# Designing a minibinder for fatty acid:CoA ligase

The target is fatty acid:CoA ligase from Actinomycetes, possibly a single domain of it.

Target sequence: MARADDMIVSAGYNIAGPEVEEALLRHPDVLEAAVVGRPDERRGEIVVAHVVLREGVPRTEETVAALREFTKKEIVPYKCPREIEFTDALPRTPTGKLQRFRLRNGALQFPRD

Starting binder: SRLRLIRQAASLFLEIMFKRYPSYLEKYRDFDEDPELMDRKALQALREFYRENPEEFGRIAREVLRKHGGEYEFALREILREVRQ

Predicted starting complex, target first:
């Protein structure tokens, strides 16, 4: 299921980004999710989730906390996103395939036409 | 390295273990808080589980192999050796 490109290594533990995405998508407020690794001094990488929320859901710290608590019930603690970033849309190919590489390194912005 | 494969096997095991036995999740909820202690705390959780549930330990280990592939057989064997010490 998870390809090598989609793996995150955090504190020496491998985390399949798609597994974390699937956990987030089970939450009723989550429309889309993309999970990538971001460089971190202590862990090598940390798990970062880029989330498109359903209409009407506020983009607040309370929503972040709720999503993190939800994923802790779904997957083991070290796989849970340490950071959650909300966005209007995720980068996809014309055929709809998620382009996670555009989200890596944290410095990249989601391109708009 | 061999350590990465052993960590992966432990991770897959703990995922099943914590889902099925929430009391162990609660006791070891913070095991990933300090990355320098994660390996030691993961082994401690696995050792305690083995001592209290040896037959279930075997069942979960076989489930990891069935679900994720035989490449973890060596790693799970090493884990078993460590928890029996």
């Amino acid at each position: 299921m998870a390809r090598a490109d989609d793996m995150i290594v955090s504190a020496g533990y491998n985390i399949a980004g798609p597994e974390v995405e699937e956990a987030l998508l089970r939450h009723p407020d989550v429309l889309e999710a993309a999970v990538v690794g971001r460089p971190d001094e202590r862990r090598g990488e940390i798990v970062v989730a880029h989330v498109v929320l359903r209409e009407g859901v506020p983009r607040t710290e309370e929503t972040v906390a709720a999503l993190r608590e939800f994923t802790k019930k779904e997957i083991v603690p070290y796989k849970c996103p340490r950071e959650i970033e909300f966005t209007d849309a995720l980068p996809r190919t014309p055929t709809g395939k998620l382009q996670r590489f555009r989200l890596r390194n944290g410095a990249l912005q989601f391109p708009r036409d | 390295s061999r350590l990465r494969l052993i960590r992966q096997a432990a991770s897959l095991f703990l995922e099943i273990m914590f889902k099925r036995y929430p009391s162990y999740l609660e006791k070891y909820r913070d095991f990933d808080e300090d990355p320098e202690l994660m390996d030691r705390k993961a082994l401690q959780a696995l050792r305690e589980f083995y001592r209290e549930n040896p037959e279930e330990f075997g069942r979960i280990a076989r489930e990891v192999l069935r679900k994720h592939g035989g490449e973890y057989e060596f790693a799970l064997r090493e884990i078993l050796r460590e928890v029996r010490q």

Every structure and binding outcome here comes from prediction, and nothing was measured.

## The binder's loop and its flanking helices

What does R29F+D32V, in helix 2 and the following loop, do to the starting binder?

Result: A large predicted loss. Binder R29 only grazes target K72 and P77, but D32 forms a salt bridge with target R82 and a backbone hydrogen bond to R43. The mutant cannot be placed confidently, perhaps because valine lacks that charge. The starting binder remains the working design, the best so far, on which each mutant is built and against which it is judged.

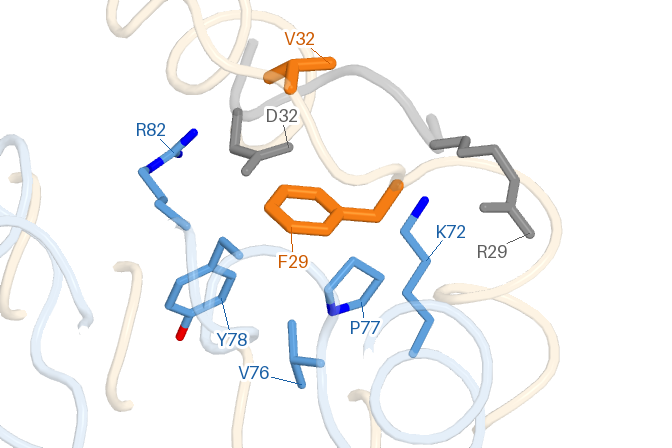
R29F+D32V near target K72, P77, Y78 and R82, with old side chains gray, new ones orange and target residues blue. The close-ups each come from a single predicted structure, whose polar contacts are dashed; the text counts only contacts that most of the models share.

How does E33D+M38F, in the loop and helix 3, fare?

Result: It is predicted to bind far worse. Binder E33 makes a backbone hydrogen bond to target R43, while M38 lies against A11, Y13 and Y78. No reliable pose emerges; a rigid ring may fit poorly where flexible methionine sits.

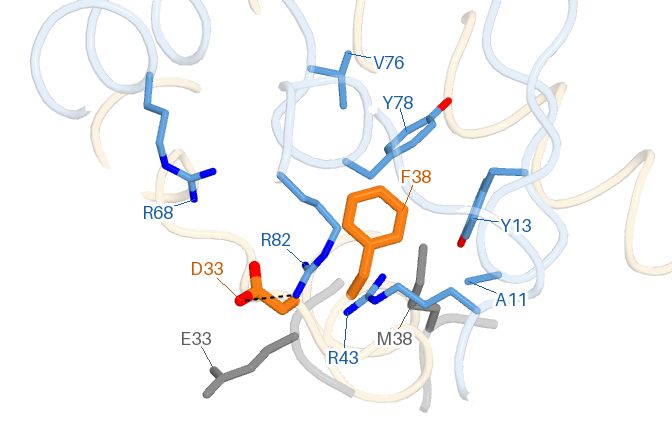
E33D+M38F beside target A11, Y13, R43 and Y78.

## Helix 1

What happens with R7F+E15N+F31W?

Result: The trio is expected to reduce affinity sharply. Binder R7 rests on target G12 and Y13, E15 pairs with K79, and F31 touches Y78. With three contact sites altered and the new pose uncertain, no single swap can be blamed.

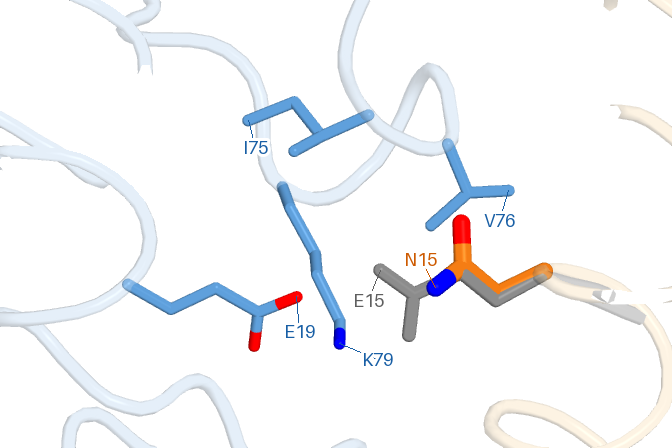
E15N, overlaid on the working design's pose, near target E19, V76 and K79.

And with E15V+D39E?

Result: These swaps are predicted to be very harmful, and the pose is again doubtful. Valine removes binder E15's repulsion from target E19, but also its salt bridge to K79. In helix 3, the longer glutamate may misalign the hydrogen bond that D39 makes to target Y13.

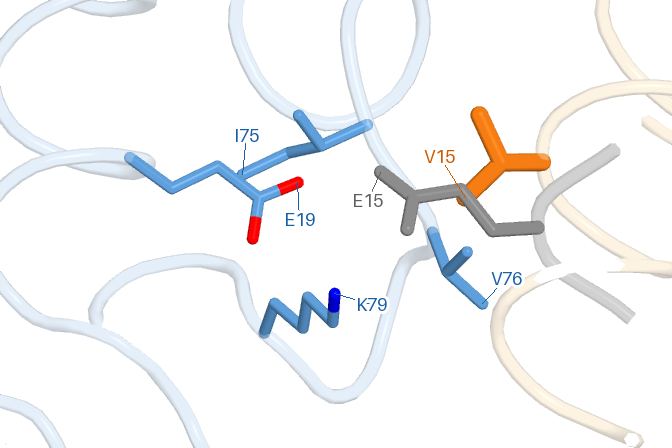
E15V with target E19, I75, V76 and K79.

## Helix 3 and the loop

What comes of two glutamines in helix 3, L37Q+M38Q?

Result: They are predicted to destabilize the complex. Binder L37 has no lasting target contact, whereas M38 packs against the target's tyrosines, Y13 and Y78. A polar amide may suit those rings less well than methionine, though there is no trustworthy pose to check.

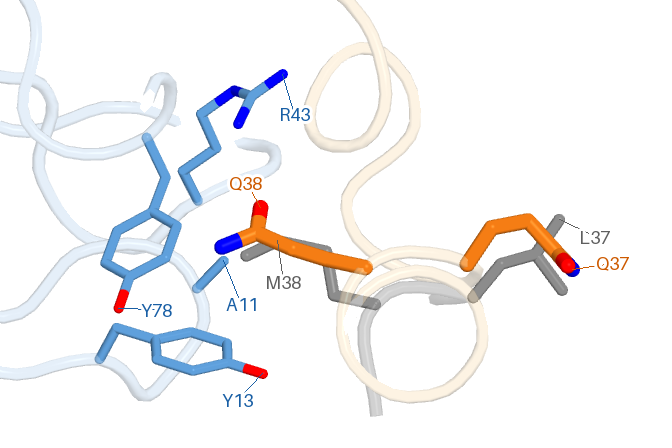
L37Q+M38Q near target A11, Y13, R43 and Y78.

How does the loop respond to D32Q+E33D?

Result: The predicted loss is large, and the binder's placement becomes unclear. Glutamine cannot keep D32's salt bridge to target R82, and aspartate shortens the neighboring side chain. Either could disturb the loop's backbone hydrogen bonds to target R43.

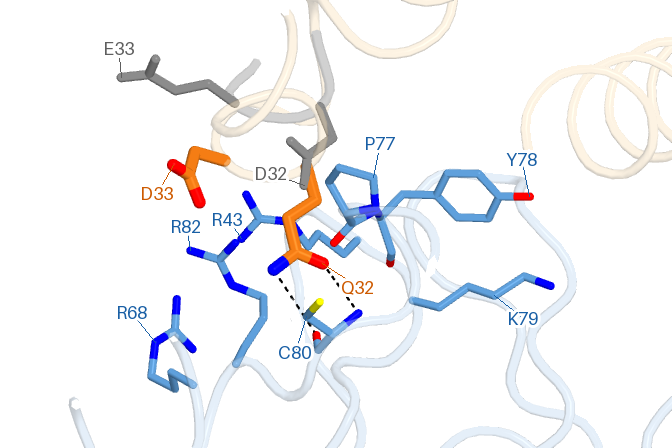
D32Q+E33D beside target R43, Y78 and R82.

What about P35E+A42V, both in helix 3?

Result: This mutant is predicted to bind worse. Binder P35 sits against target R42 and R43, and binder A42 just brushes Y13. Glutamate might seem a natural partner for arginines, but no convincing pose appears. Proline's shape and rigidity may matter more here than charge.

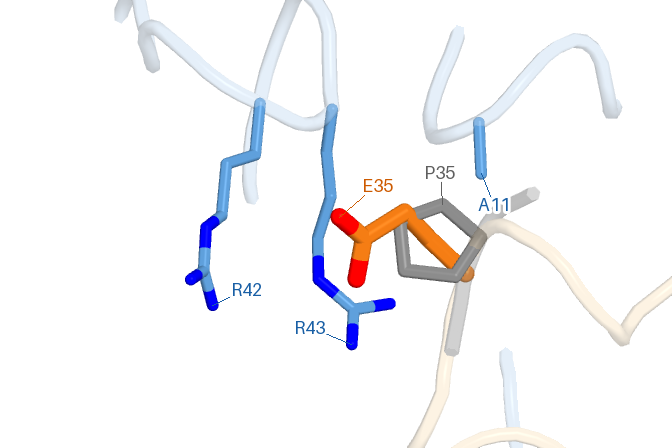
P35E with target A11, R42 and R43.

## Across the binding face

What do two arginines, Q8R+F31R, do in helix 1 and the loop?

Result: They are expected to reduce affinity greatly. Binder Q8 touches target N14, and F31 gives Y78 a nonpolar partner. The new pose is unresolved, but added positive charge plausibly sits badly near the target's own arginines and lysines.

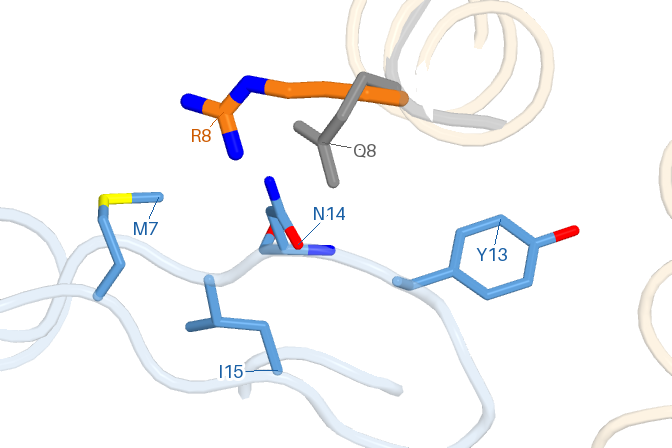
Q8R, overlaid on the working design's pose, near target Y13, N14 and I15.

How does E15W+A42L, in helices 1 and 3, compare?

Result: The pair is predicted to be harmless, with no clear gain. Binder W15 gives up the salt bridge to target K79 and the repulsion from E19, lying instead on E74, I75 and V76. Binder L42 reaches Y13, while contacts with target A11 and P77 shift elsewhere. New packing may offset what is lost, so the salt bridge looks replaceable. Neither swap is kept.

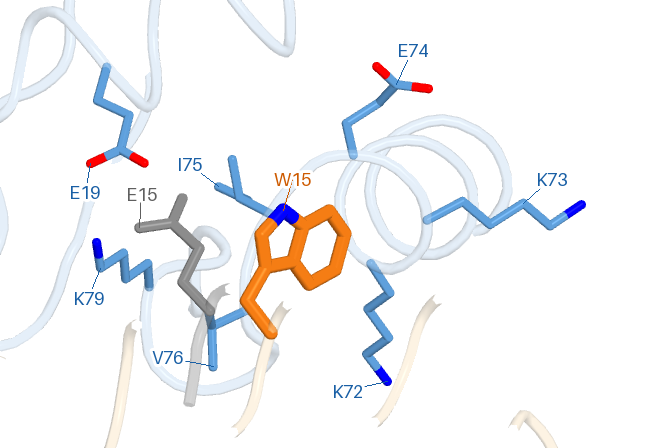
E15W among target E19, E74, I75, V76 and K79.

What follows from three smaller side chains, F18L+L25V+D34A?

Result: A predicted loss, with no dependable pose. Binder F18 in helix 1 covers target V76, L25 in helix 2 touches P77, and D34 in the loop pairs with R42. Alanine removes that charge pair, and the other swaps may thin the packing; their effects cannot be separated.

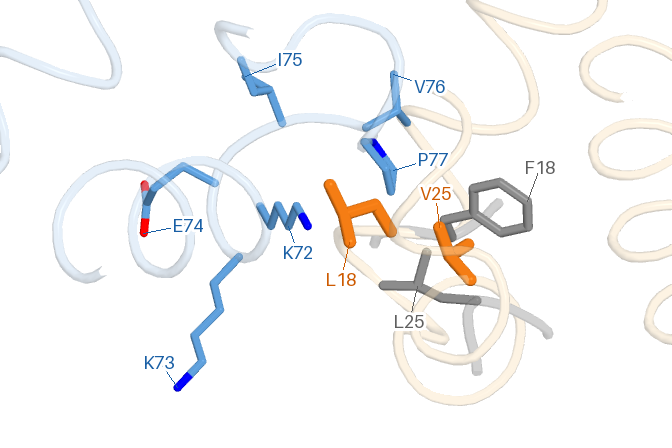
F18L+L25V near target K73, V76 and P77.

What does P35L+D39E+A42L do to helix 3?

Result: It is predicted to destabilize the complex severely, leaving the pose undetermined. Binder L42 was tolerated alongside W15, so suspicion falls on P35's fit against target R42 and R43, and on D39's hydrogen bond to Y13.

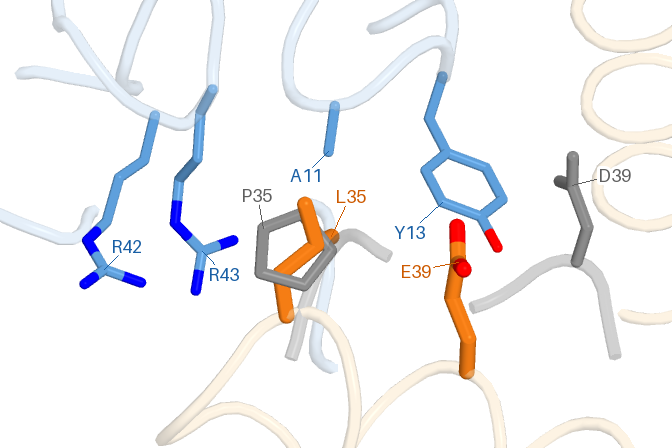
P35L+D39E beside target Y13, R42 and R43.

How does R29W+A42M, in helices 2 and 3, turn out?

Result: It is expected to enhance affinity substantially and becomes the working design. Where arginine made only glancing contact, binder W29 lies on target E69, K72 and K73 and forms a backbone hydrogen bond to K72. Those long side chains offer carbon-rich stems that can support a broad ring. Binder M42 reaches target Y13, which alanine hardly did.

Nearby, binder D30 gains a salt bridge to K72, F18 meets P77 and L25 meets K73, although Q8 leaves target N14 and M38 leaves A11. Both swaps add packing, and either or both may account for the gain.

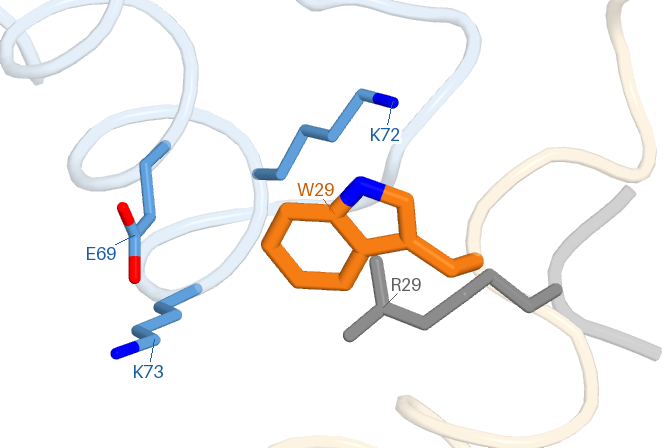
R29W with target E69, K72 and K73.

## The loop and neighboring helices

What is the effect of D32N+E33I on this working design?

Result: The swaps are predicted to be very harmful. Binder D32 and E33 both form salt bridges with target R82 in the working design, and neither replacement is charged. Losing both acids could explain why the mutant has no well-defined pose.

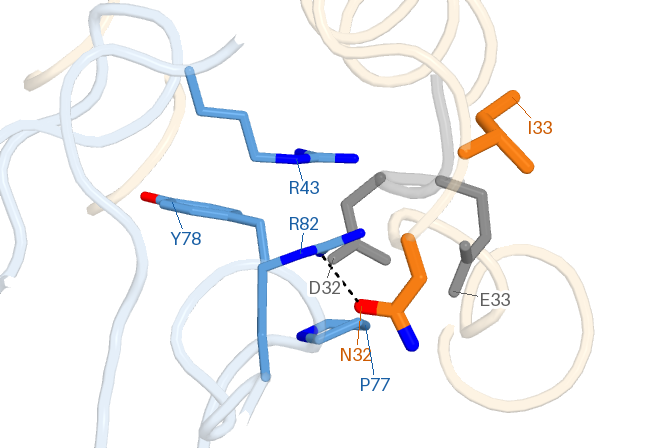
D32N+E33I near target R43, Y78 and R82.

And of E33W+M38I?

Result: Another large predicted loss, without a credible pose. Tryptophan removes binder E33's charge pairing with target R82. Isoleucine is nonpolar like M38, but its branched shape may not settle against target Y13 and Y78.

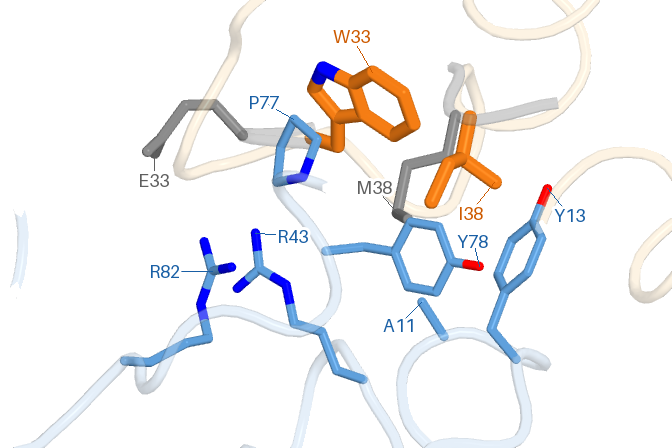
E33W+M38I beside target Y13, R43, Y78 and R82.

What happens with S11I+L25R, in helices 1 and 2?

Result: The mutant is predicted to bind much worse. Binder S11 hydrogen-bonds to target Y78, which isoleucine's side chain cannot do. L25 lies on target K73 and P77, where arginine would bring like charges together. Both explanations are tentative, as the pose is uncertain.

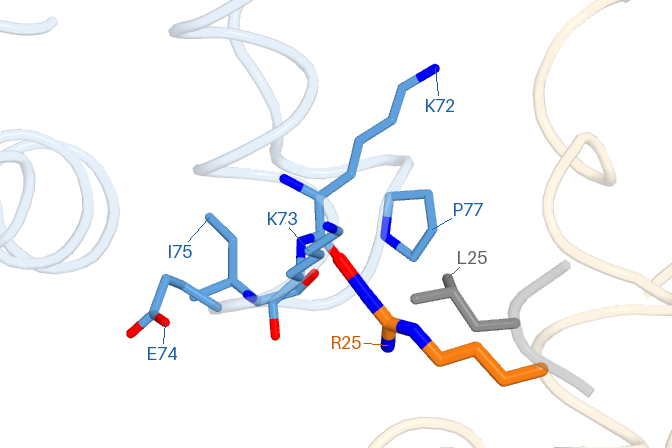
L25R near target K72, K73 and P77.

## Helix 2, the loop and positions beyond the interface

What does W29R+G70S+R81H do?

Result: It is expected to reduce affinity and is set aside. Binder R29 forms a salt bridge with target E69, but sits close to positive K72 and loses tryptophan's packing and backbone hydrogen bond. L25 also leaves target K73. Binder positions 70 and 81, in helix 5, make no steady contact before or after, so the ring's removal is the likeliest cause.

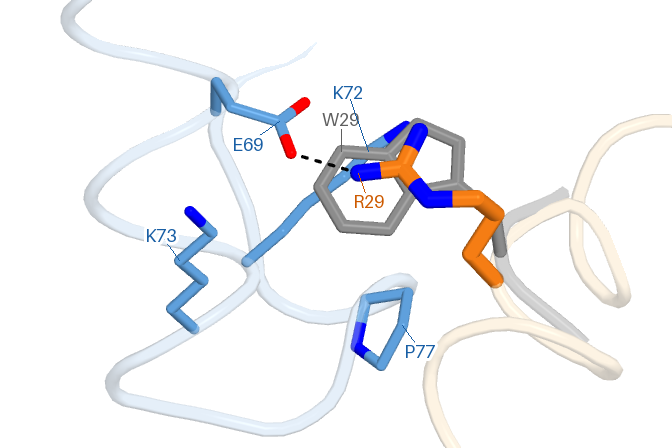
W29R with target E69, K72 and K73.

How does F31L+F74E, in the loop and helix 5, fare?

Result: A predicted gain, and both swaps enter the working design. Binder L31 keeps phenylalanine's contacts with target P77 and Y78 but drops V76, while S11 adds a backbone hydrogen bond to Y78. Binder position 74 stays off the interface. The smaller leucine may let the binder settle around Y78, but the contacts do not single out either swap.

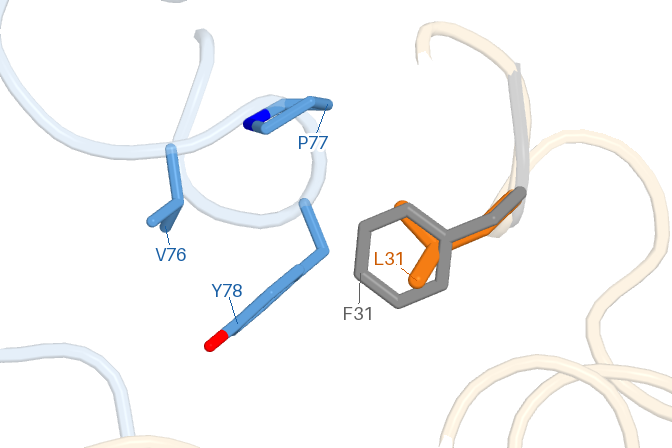
F31L beside target V76, P77 and Y78.

What about I6L+L25T+E48D, in helices 1, 2 and 3?

Result: The combination is predicted to be helpful and is carried forward. Binder T25 keeps leucine's contact with target P77 and lets go of K73. Binder L14 and F18 now reach Y78, while L31 leaves P77. Positions 6 and 48 have no consistent target contact either way. Fuller packing around Y78 may be the reason, though no one swap can take the credit.

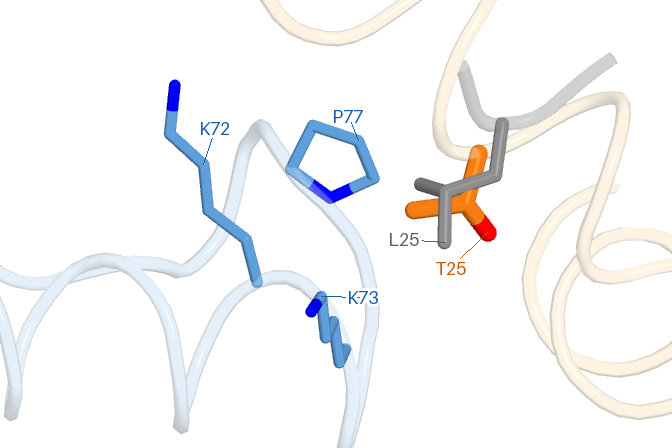
L25T near target K72, K73 and P77.

## The complete interface

This last mutant is the best overall. It carries I6L+L25T+R29W+F31L+A42M+E48D+F74E and is predicted to bind far better than the starting binder, with a confidently modelled interface.

Final binder: SRLRLLRQAASLFLEIMFKRYPSYTEKYWDLDEDPELMDRKMLQALRDFYRENPEEFGRIAREVLRKHGGEYEEALREILREVRQ

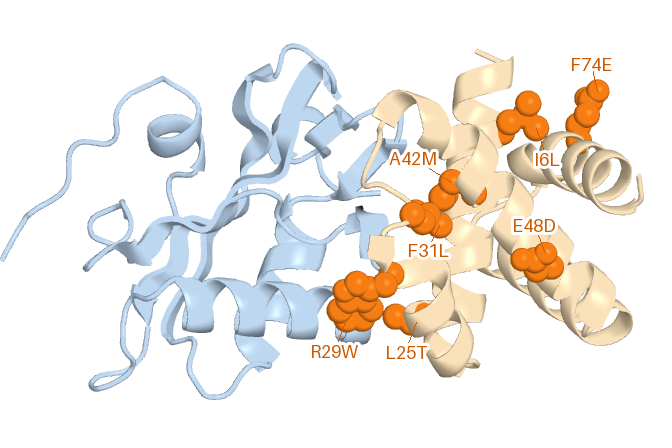
The final complex, with the target pale blue, the binder pale orange and the side chains that differ from the start as orange spheres.

What does this target want from a binder? Since every mutant combines swaps, the preferences at individual positions are inferences.

The predictions favor close packing around target Y78 and Y13. Binder L14, F18, L31, M38 and M42 supply nonpolar surface there, with flexible methionines touching both rings. Small polar side chains add hydrogen bonds, S11 to Y78 and D39 to Y13. F18 also covers target V76 and P77, and threonine suffices at binder position 25 beside P77.

They also favor an acidic loop facing the target's arginines: binder D32 and E33 for R82, D34 for R42, and P35 resting against R42 and R43. Against the target helix bearing E69, K72 and K73, they prefer tryptophan to arginine at binder position 29, with D30 pairing with K72.

The changes to avoid are those that recur in predicted losses: removing or reshaping the loop's acids, replacing P35 or M38, lengthening D39, and placing arginine at binder position 25, 29 or 31, close to this positively charged surface.